A helical binder faces a mixed chemical problem on this bacterial KilA-N DNA-binding domain-containing protein. The site combines aliphatic and aromatic side chains with charged groups and loop backbone, so the binder must cover nonpolar surface while giving partners to any polar groups it buries. All structures and effects on binding described here are a model's predictions, plausible but unmeasured.

Target sequence: MNNIVKFEEVEKKIINLRKQKVIIDSDVAKLYGVETRDVNKAVKNNLDKFPVGYIYELTAGELDNLRGEFSTTKFSKTRALPKAFTEKGLYMLATIIKSKRAT

Starting binder: SEEEEEQLYNLQVPLAFLRAFIKGKSYEEQKERIRKFEEFTLEAVEENADEDDEEEVEREAELVRELAEELLELLEAEEEKKKKQ

Structure prediction before any mutation:
């Protein structure tokens, strides 16, 4: 079965943001086999479990720098900037998230 | 069970992050970080527990303890090899 998370898949998704190692919400969603909205819904439904410092919202400038080959792509007017999960954010999320394997 | 497989899968993501995070750090730093992973994640498991699911909470907690212990054992084995070179 291909249900094992490979170290290398996670390692290459780790980025540096504000001198911290983080993984952005869309990459977290890929690792869990869910949609980005599912990750963000899990956080929203459990917001009291994500104190300051667990999750950062990227600025537009940070997003531009991280994509490396930029055109500044306007997200749709209805999309928020990506969120980045820190170490503690990832540990907390793992106890909350429902992976697609369960649905 | 399906819930046990989901719990194990979900814990592998932060465990891989931990492994990437501690890569290249000193033995003492790696050990400290693994213990902090265990401590924090056990607290998170308890915080996210529904009151009616005590058996599942304990199962997830046991998984966290086992994963942390396995990683510590691997780290200690690597350190022992370095001392014998």
């Amino acid at each position: 079965m291909n249900n094992i998370v490979k170290f290398e898949e996670v390692e290459k998704k780790i980025i540096n943001l504000r001198k911290q190692k983080v993984i952005i919400d869309s990459d977290v969603a890929k690792l869990y086999g869910v949609e980005t909205r599912d990750v963000n819904k899990a956080v929203k439904n459990n917001l009291d479990k994500f104190p300051v410092g667990y999750i950062y919202e990227l600025t537009a400038g940070e997003l531009d720098n991280l994509r490396g080959e930029f055109s500044t792509t306007k997200f749709s007017k209805t999309r928020a900037l990506p969120k980045a999960f820190t170490e503690k954010g990832l540990y907390m999320l793992a106890t909350i998230i429902k992976s697609k394997r369960a649905t | 069970s399906e819930e046990e497989e989901e719990q194990l899968y979900n814990l592998q993501v932060p465990l891989a992050f931990l492994r990437a995070f501690i890569k290249g750090k000193s033995y003492e730093e790696q050990k400290e970080r693994i213990r902090k992973f265990e401590e924090f994640t056990l607290e998170a498991v308890e915080e996210n527990a529904d009151e009616d699911d005590e058996e599942e909470v304990e199962r997830e907690a046991e998984l966290v303890r086992e994963l942390a212990e396995e990683l510590l054992e691997l780290l200690e084995a690597e350190e022992e090899k370095k001392k014998k070179q």

Each step is compared with the reference, the best design so far, which is initially the starting binder. Replacements are always in the binder, and three-letter names denote target residues unless marked as the binder's.

## Step 1: Positions 9 and 47

Changing tyrosine 9 to phenylalanine and glutamate 47 to arginine gives a predicted loss. In helix 1, the tyrosine packs against Asn3, Val5 and Tyr32 and hydrogen-bonds to the Leu31 backbone. Phenylalanine lacks the hydroxyl and touches only Asn3 and Ser99, suggesting that the bond positions the ring. The arginine, in helix 2, adds packing on Pro51 and Met92.

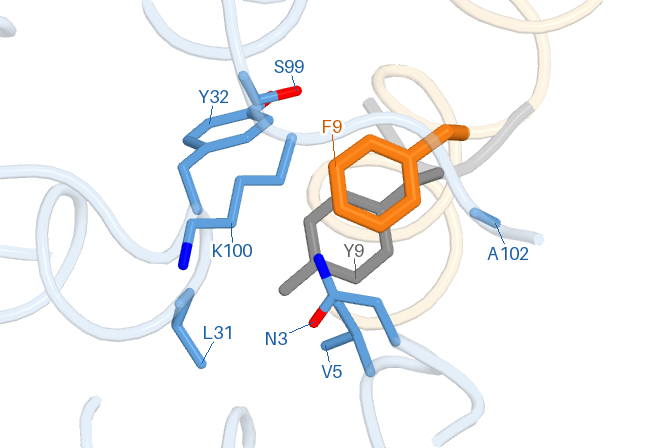
Tyrosine 9 to phenylalanine near Val5, Leu31 and Tyr32, with the old side chain gray, the new one orange and target residues blue. These views use one predicted model apiece and draw its polar contacts as dashes; the text goes by what most predictions agree on, which may be fewer bonds.

## Step 2: Positions 5 and 60

Replacing glutamate 5 with alanine and glutamate 60 with aspartate is expected to hurt. Position 5 goes from no steady contact to grazing Ala102, while position 60, in helix 3, loses its faint touch on Ala94 and Thr95. These marginal contacts do not explain the result.

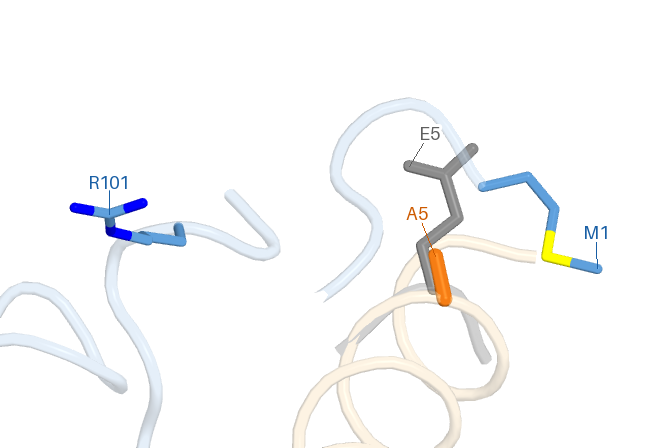
Glutamate 5 to alanine, with Met1 and Arg101.

## Step 3: Positions 5 and 47

With glutamate 5 to methionine and glutamate 47 to leucine, predicted binding is weaker. The methionine finds no partner, whereas the leucine settles on Met92. Elsewhere, the binder's Tyr9 loses its Leu31 bond and Tyr32 packing, which may outweigh the new nonpolar contact.

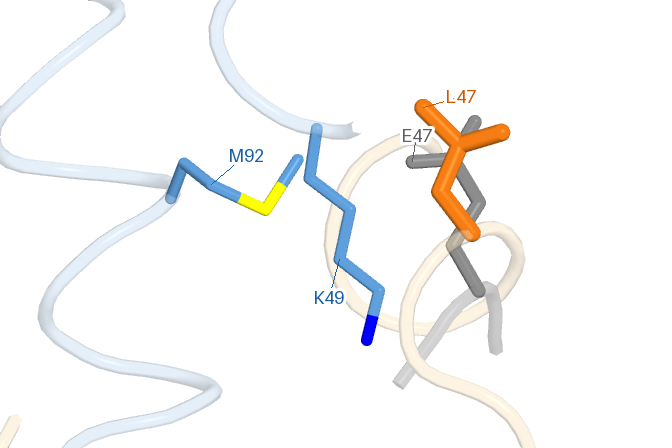
Glutamate 47 to leucine, with Lys49 and Met92.

## Step 4: Positions 40 and 48

For phenylalanine 40 to tyrosine and asparagine 48 to aspartate, both in helix 2, the predicted effect is negative. The ring leaves Tyr54, Lys88 and Tyr91 for Met92. Asparagine hydrogen-bonds to Lys49 and Thr95; aspartate, whose carboxylate cannot donate such bonds, only touches Ser99. Either disruption could be responsible.

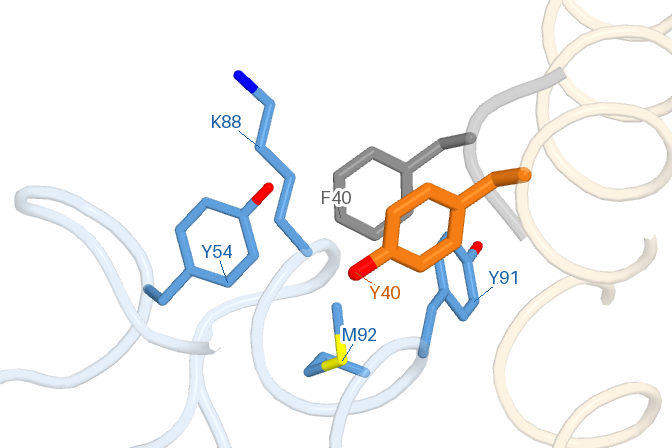
Phenylalanine 40 to tyrosine, with Tyr54, Lys88, Tyr91 and Met92.

## Step 5: Positions 10 and 12

Asparagine 10 to tyrosine, paired with glutamine 12 to tyrosine, is expected to hurt. Position 10 keeps its main-chain bond to Tyr32 but trades a hydrogen bond to the Ile97 backbone for packing on Ala94, Thr95 and Lys98. Position 12 leaves Val5, and the binder's Tyr9 loses its Leu31 bond. The added rings probably fit this stretch of helix 1 poorly.

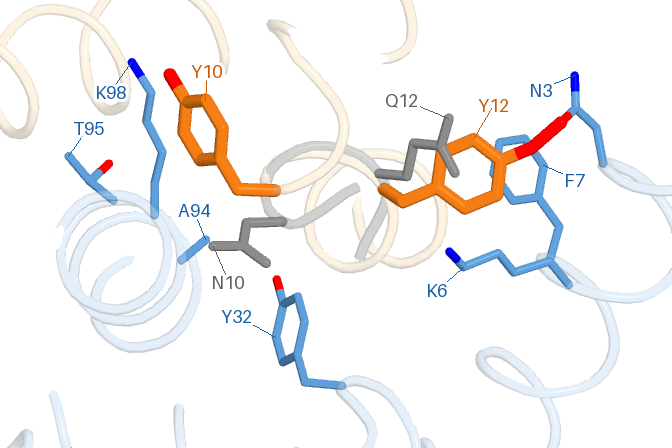
Asparagine 10 and glutamine 12 to tyrosine, with Asn3, Phe7, Tyr32, Thr95 and Lys98.

## Step 6: Positions 12 and 19

Changing glutamine 12 to methionine and arginine 19 to glutamate brings a predicted loss. Methionine extends the Val5 contact to Ile4 and Phe7, and glutamate rests on Phe7 as arginine does. The charge reversal may be costly, since arginine's cation suits an aromatic face, as may the separation of the binder's Tyr9 from Tyr32.

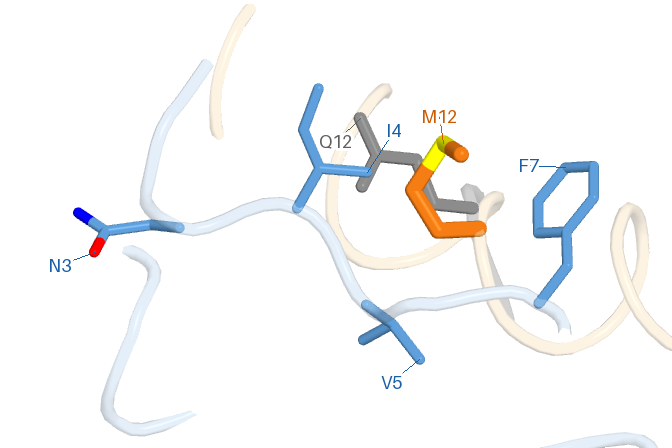
Glutamine 12 to methionine, with Ile4, Val5 and Phe7.

## Step 7: Positions 33 and 60

Arginine 33 to lysine with glutamate 60 to alanine leaves predicted binding about the same. Lysine preserves the salt bridge from helix 2 to Glu87, so either cation appears to serve, and alanine gives up only faint contacts. The reference stays unchanged.

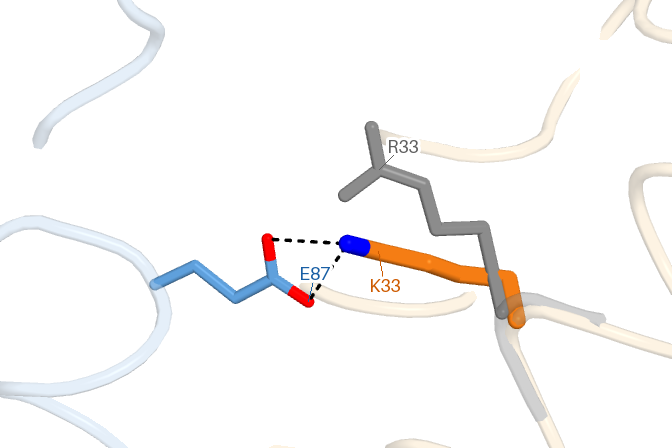
Arginine 33 to lysine, with Glu87.

## Step 8: Positions 12 and 23

The predicted effect of glutamine 12 to lysine and lysine 23 to alanine is negative. The new lysine only brushes Val5. In the loop after helix 1, alanine cannot replace the salt bridge to Glu11, a plausible source of the loss.

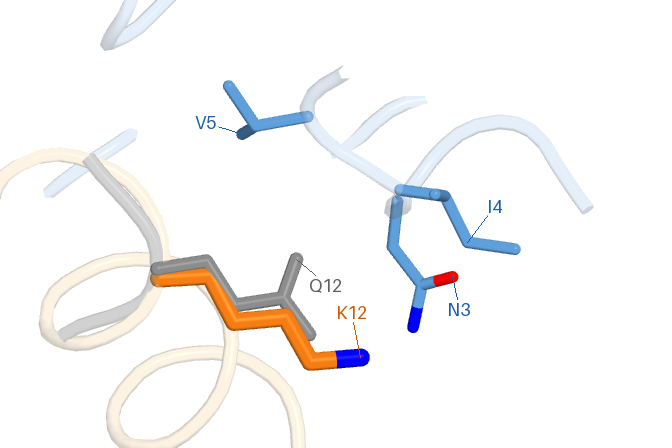
Glutamine 12 to lysine, with Asn3, Ile4 and Val5.

## Step 9: Positions 6 and 37

After glutamate 6 to valine and phenylalanine 37 to methionine, predicted binding is weaker. Valine forfeits a hydrogen bond to the Ser99 backbone. Methionine keeps the Tyr91 contact and reaches Glu87, but removes an aromatic pairing from helix 2. The binder's Asn48 also loses its Thr95 bond, and these effects cannot be separated.

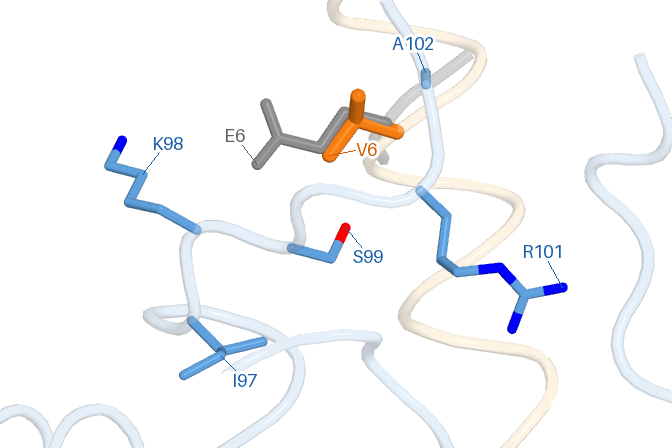
Glutamate 6 to valine, with Lys98, Ser99 and Ala102.

## Step 10: Positions 23 and 40

Lysine 23 to tyrosine with phenylalanine 40 to tyrosine is expected to hurt. Position 23 exchanges its Glu11 salt bridge for packing on Lys21, position 40 retains only Lys88, and the binder shifts on the target. As in step 4, tyrosine 40 leaves Tyr54 and Tyr91, hinting that its hydroxyl is poorly accommodated.

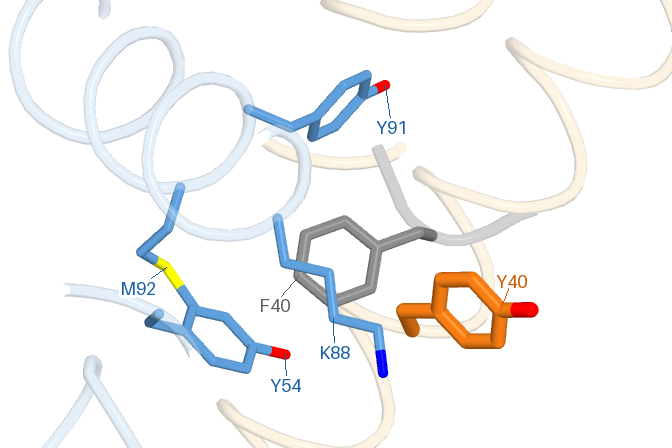
Phenylalanine 40 to tyrosine, with Tyr54, Lys88, Tyr91 and Met92.

## Step 11: Positions 6 and 10

A predicted loss follows glutamate 6 to tyrosine and asparagine 10 to phenylalanine. The tyrosine merely grazes Lys98, and the phenylalanine lies on Thr95 and Lys98. Hydrogen bonds to Ser99, Ile97 and Tyr32 disappear. Together with step 5, this suggests that a ring at position 10 cannot substitute for the small amide.

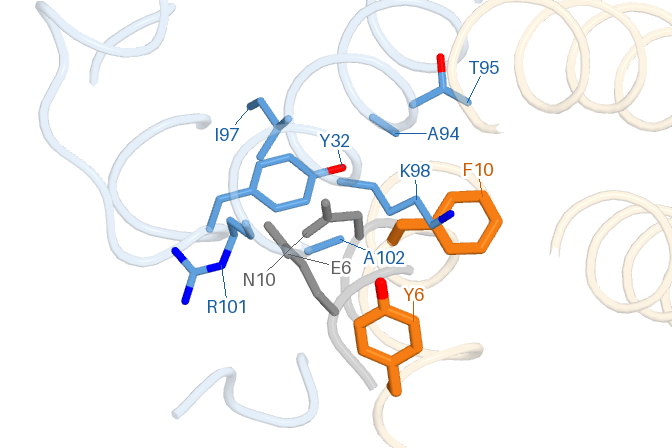
Glutamate 6 to tyrosine and asparagine 10 to phenylalanine, with Tyr32, Thr95, Ile97 and Lys98.

## Step 12: Positions 18 and 21

With leucine 18 to proline and phenylalanine 21 to methionine, predicted binding is far weaker. In the reference, the leucine skims Glu87 and Tyr91 and the phenylalanine lies on Lys21; the variant has no reliable bound arrangement. Proline lacks the amide hydrogen that a helix needs, so distortion of helix 1 is a likely cause.

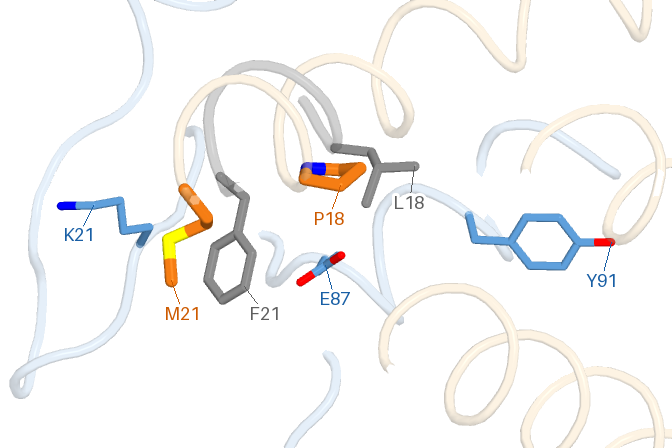
Leucine 18 to proline and phenylalanine 21 to methionine, with Lys21, Glu87 and Tyr91.

## Step 13: Positions 17 and 20

Phenylalanine 17 to methionine with alanine 20 to lysine has a negative predicted effect. Methionine keeps most of the ring's neighbors, including Ile14 and Leu90, but loses Ile23. The lysine leaves Phe7 and pairs with Glu11 while the binder's Lys23 lets go of it, so a salt bridge is only relocated.

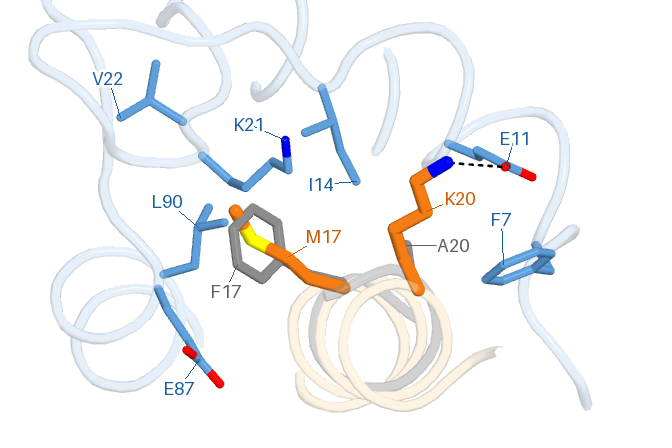
Phenylalanine 17 to methionine and alanine 20 to lysine, with Phe7, Glu11, Ile14 and Leu90.

## Step 14: Positions 6 and 14

Glutamate 6 to valine with proline 14 to asparagine gives a predicted gain. Valine trades the Ser99 bond for packing on Ala102. Proline rests on Tyr91 and Ala94; asparagine keeps the Tyr91 contact, hydrogen-bonds to its backbone and may also regularize helix 1. Since valine 6 also appears in the loss at step 9, asparagine is the likelier contributor, though it is never tested alone. Both replacements enter the reference.

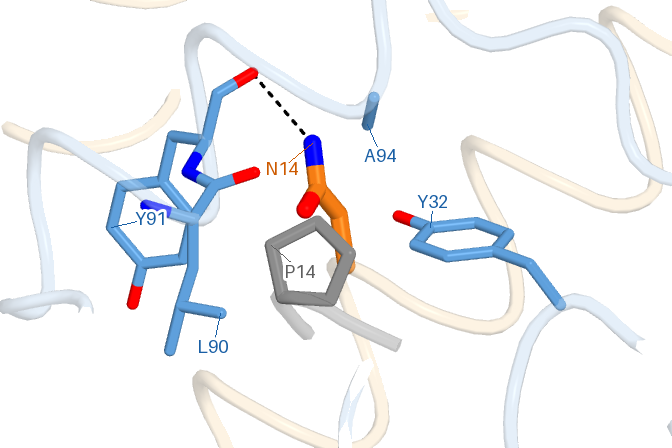
Proline 14 to asparagine, with Tyr32, Leu90, Tyr91 and Ala94.

## Step 15: Positions 16 and 21

Alanine 16 to leucine with phenylalanine 21 to leucine is expected to help. Leucine 16 adds Val10 to alanine's contacts with Val5 and Phe7, plausibly filling this nonpolar patch better. Leucine 21 keeps Lys21 and Glu87 but releases Ile14 and Leu90, while the binder's Val13 regains a contact with Leu31. Both replacements are carried forward.

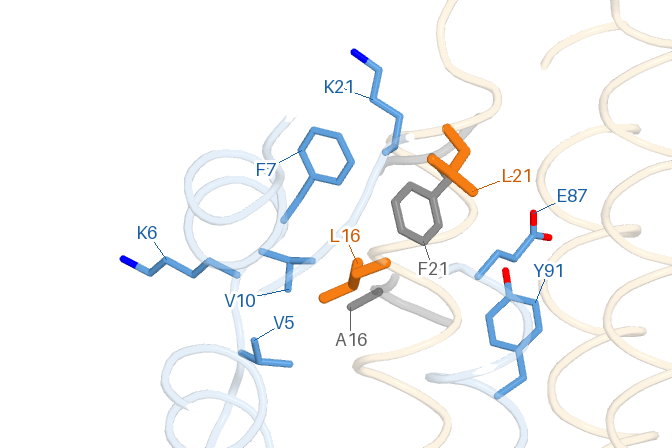
Alanine 16 and phenylalanine 21 to leucine, with Val5, Phe7, Val10, Lys21 and Glu87.

## Step 16: Positions 20 and 44

For alanine 20 to arginine and alanine 44 to asparagine, predicted binding is weaker. Arginine keeps the Phe7 contact and bridges to Glu11, but brings its charge close to Lys21, which may repel it. In helix 2, asparagine adds Thr95 to the Met92 contact. The binder's Asn10 also loses its Ile97 bond.

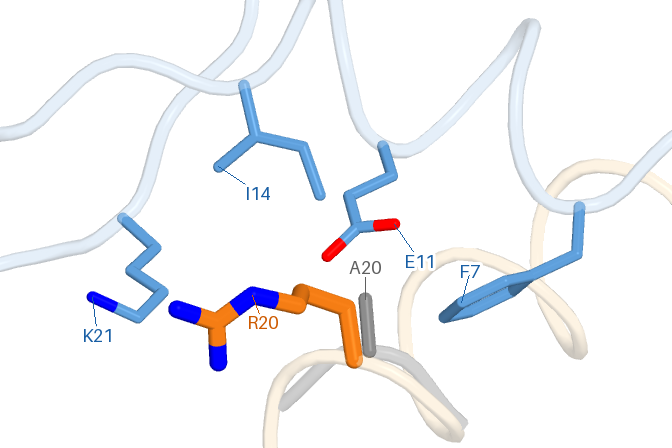
Alanine 20 to arginine, with Phe7, Glu11, Ile14 and Lys21.

## Step 17: Positions 6 and 21

Valine 6 to alanine with leucine 21 to phenylalanine produces a predicted loss. Valine now packs along Lys98, Ser99 and Lys100, a loop that alanine scarcely reaches. The restored ring recovers Ile14 and Leu90, yet the binder's Val13 loses Val5 and Leu31. Extra bulk at one end of the helix may unseat its middle.

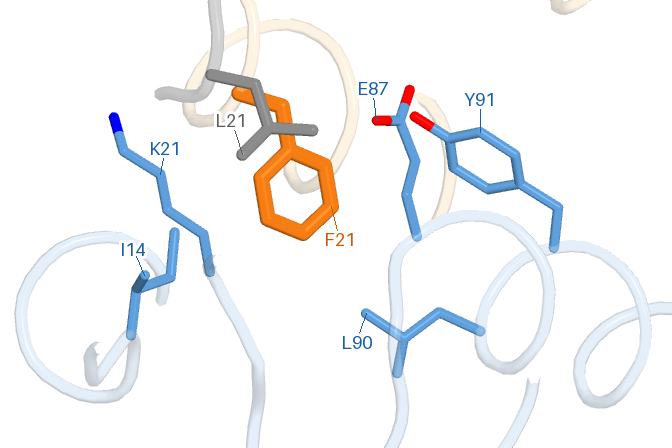
Leucine 21 to phenylalanine, with Ile14, Lys21, Glu87 and Leu90.

## Step 18: Positions 6 and 20

Changing valine 6 to alanine and alanine 20 to serine is expected to hurt. Position 6 retains only Ser99. Serine still touches Phe7, but is more polar and less helix-favoring than alanine. Two losses involving alanine 6 suggest that valine's loop packing matters, without proving it.

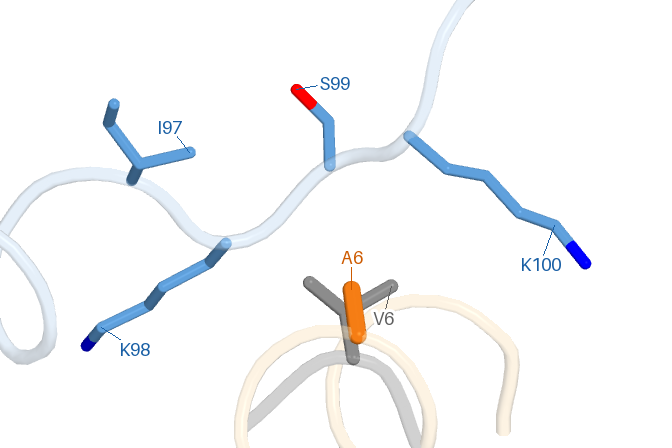
Valine 6 to alanine, with Lys98, Ser99 and Lys100.

## What the target asks of a binder

The best design is the reference from step 15, carrying Val6, Asn14, Leu16 and Leu21. Its interface is confidently modelled, and its predicted binding is far stronger than the starting binder's.

Final binder: SEEEEVQLYNLQVNLLFLRALIKGKSYEEQKERIRKFEEFTLEAVEENADEDDEEEVEREAELVRELAEELLELLEAEEEKKKKQ

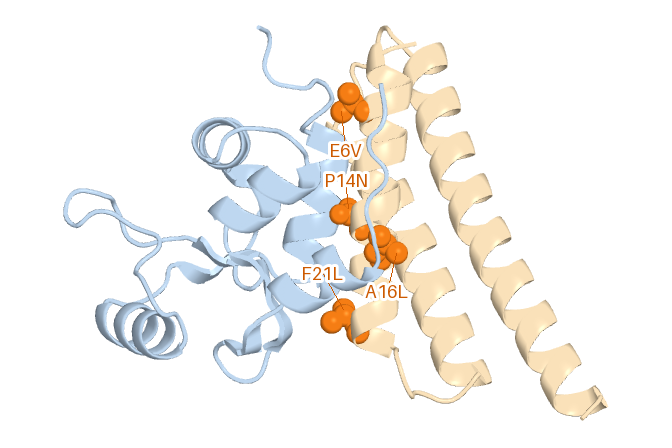
The final complex, with the target pale blue, the binder pale orange and side chains that differ from the start as orange spheres.

Along helix 1, the predictions favor nonpolar packing interleaved with hydrogen bonds to the target backbone. The binder's Val13 and Leu16 cover the patch formed by Val5, Phe7, Val10 and Leu31. Its Phe17 lies among Ile14, Ile23 and Leu90, its Val6 meets the Lys98 loop, and its Ala20 and Leu21 keep the helix end compact. The binder's Tyr9, Asn10 and Asn14 bond to the backbones of Leu31, Ile97 and Leu90 respectively in the final model, where the last also bonds to Tyr32.

In helix 2, they favor phenylalanines at 37 and 40 against Tyr91, and an amide at 48 for Lys49 and Thr95. Cations at binder positions 23 and 33 complement Glu11 and Glu87, and the binder's Glu56 and Glu60 pair with Lys98.

Because replacements come in pairs, individual preferences remain inferences. With that limit, the predictions argue against proline within helix 1, rings at position 10, tyrosine at 40, long cations at 20, and giving up the Glu11 salt bridge or the hydroxyl at position 9.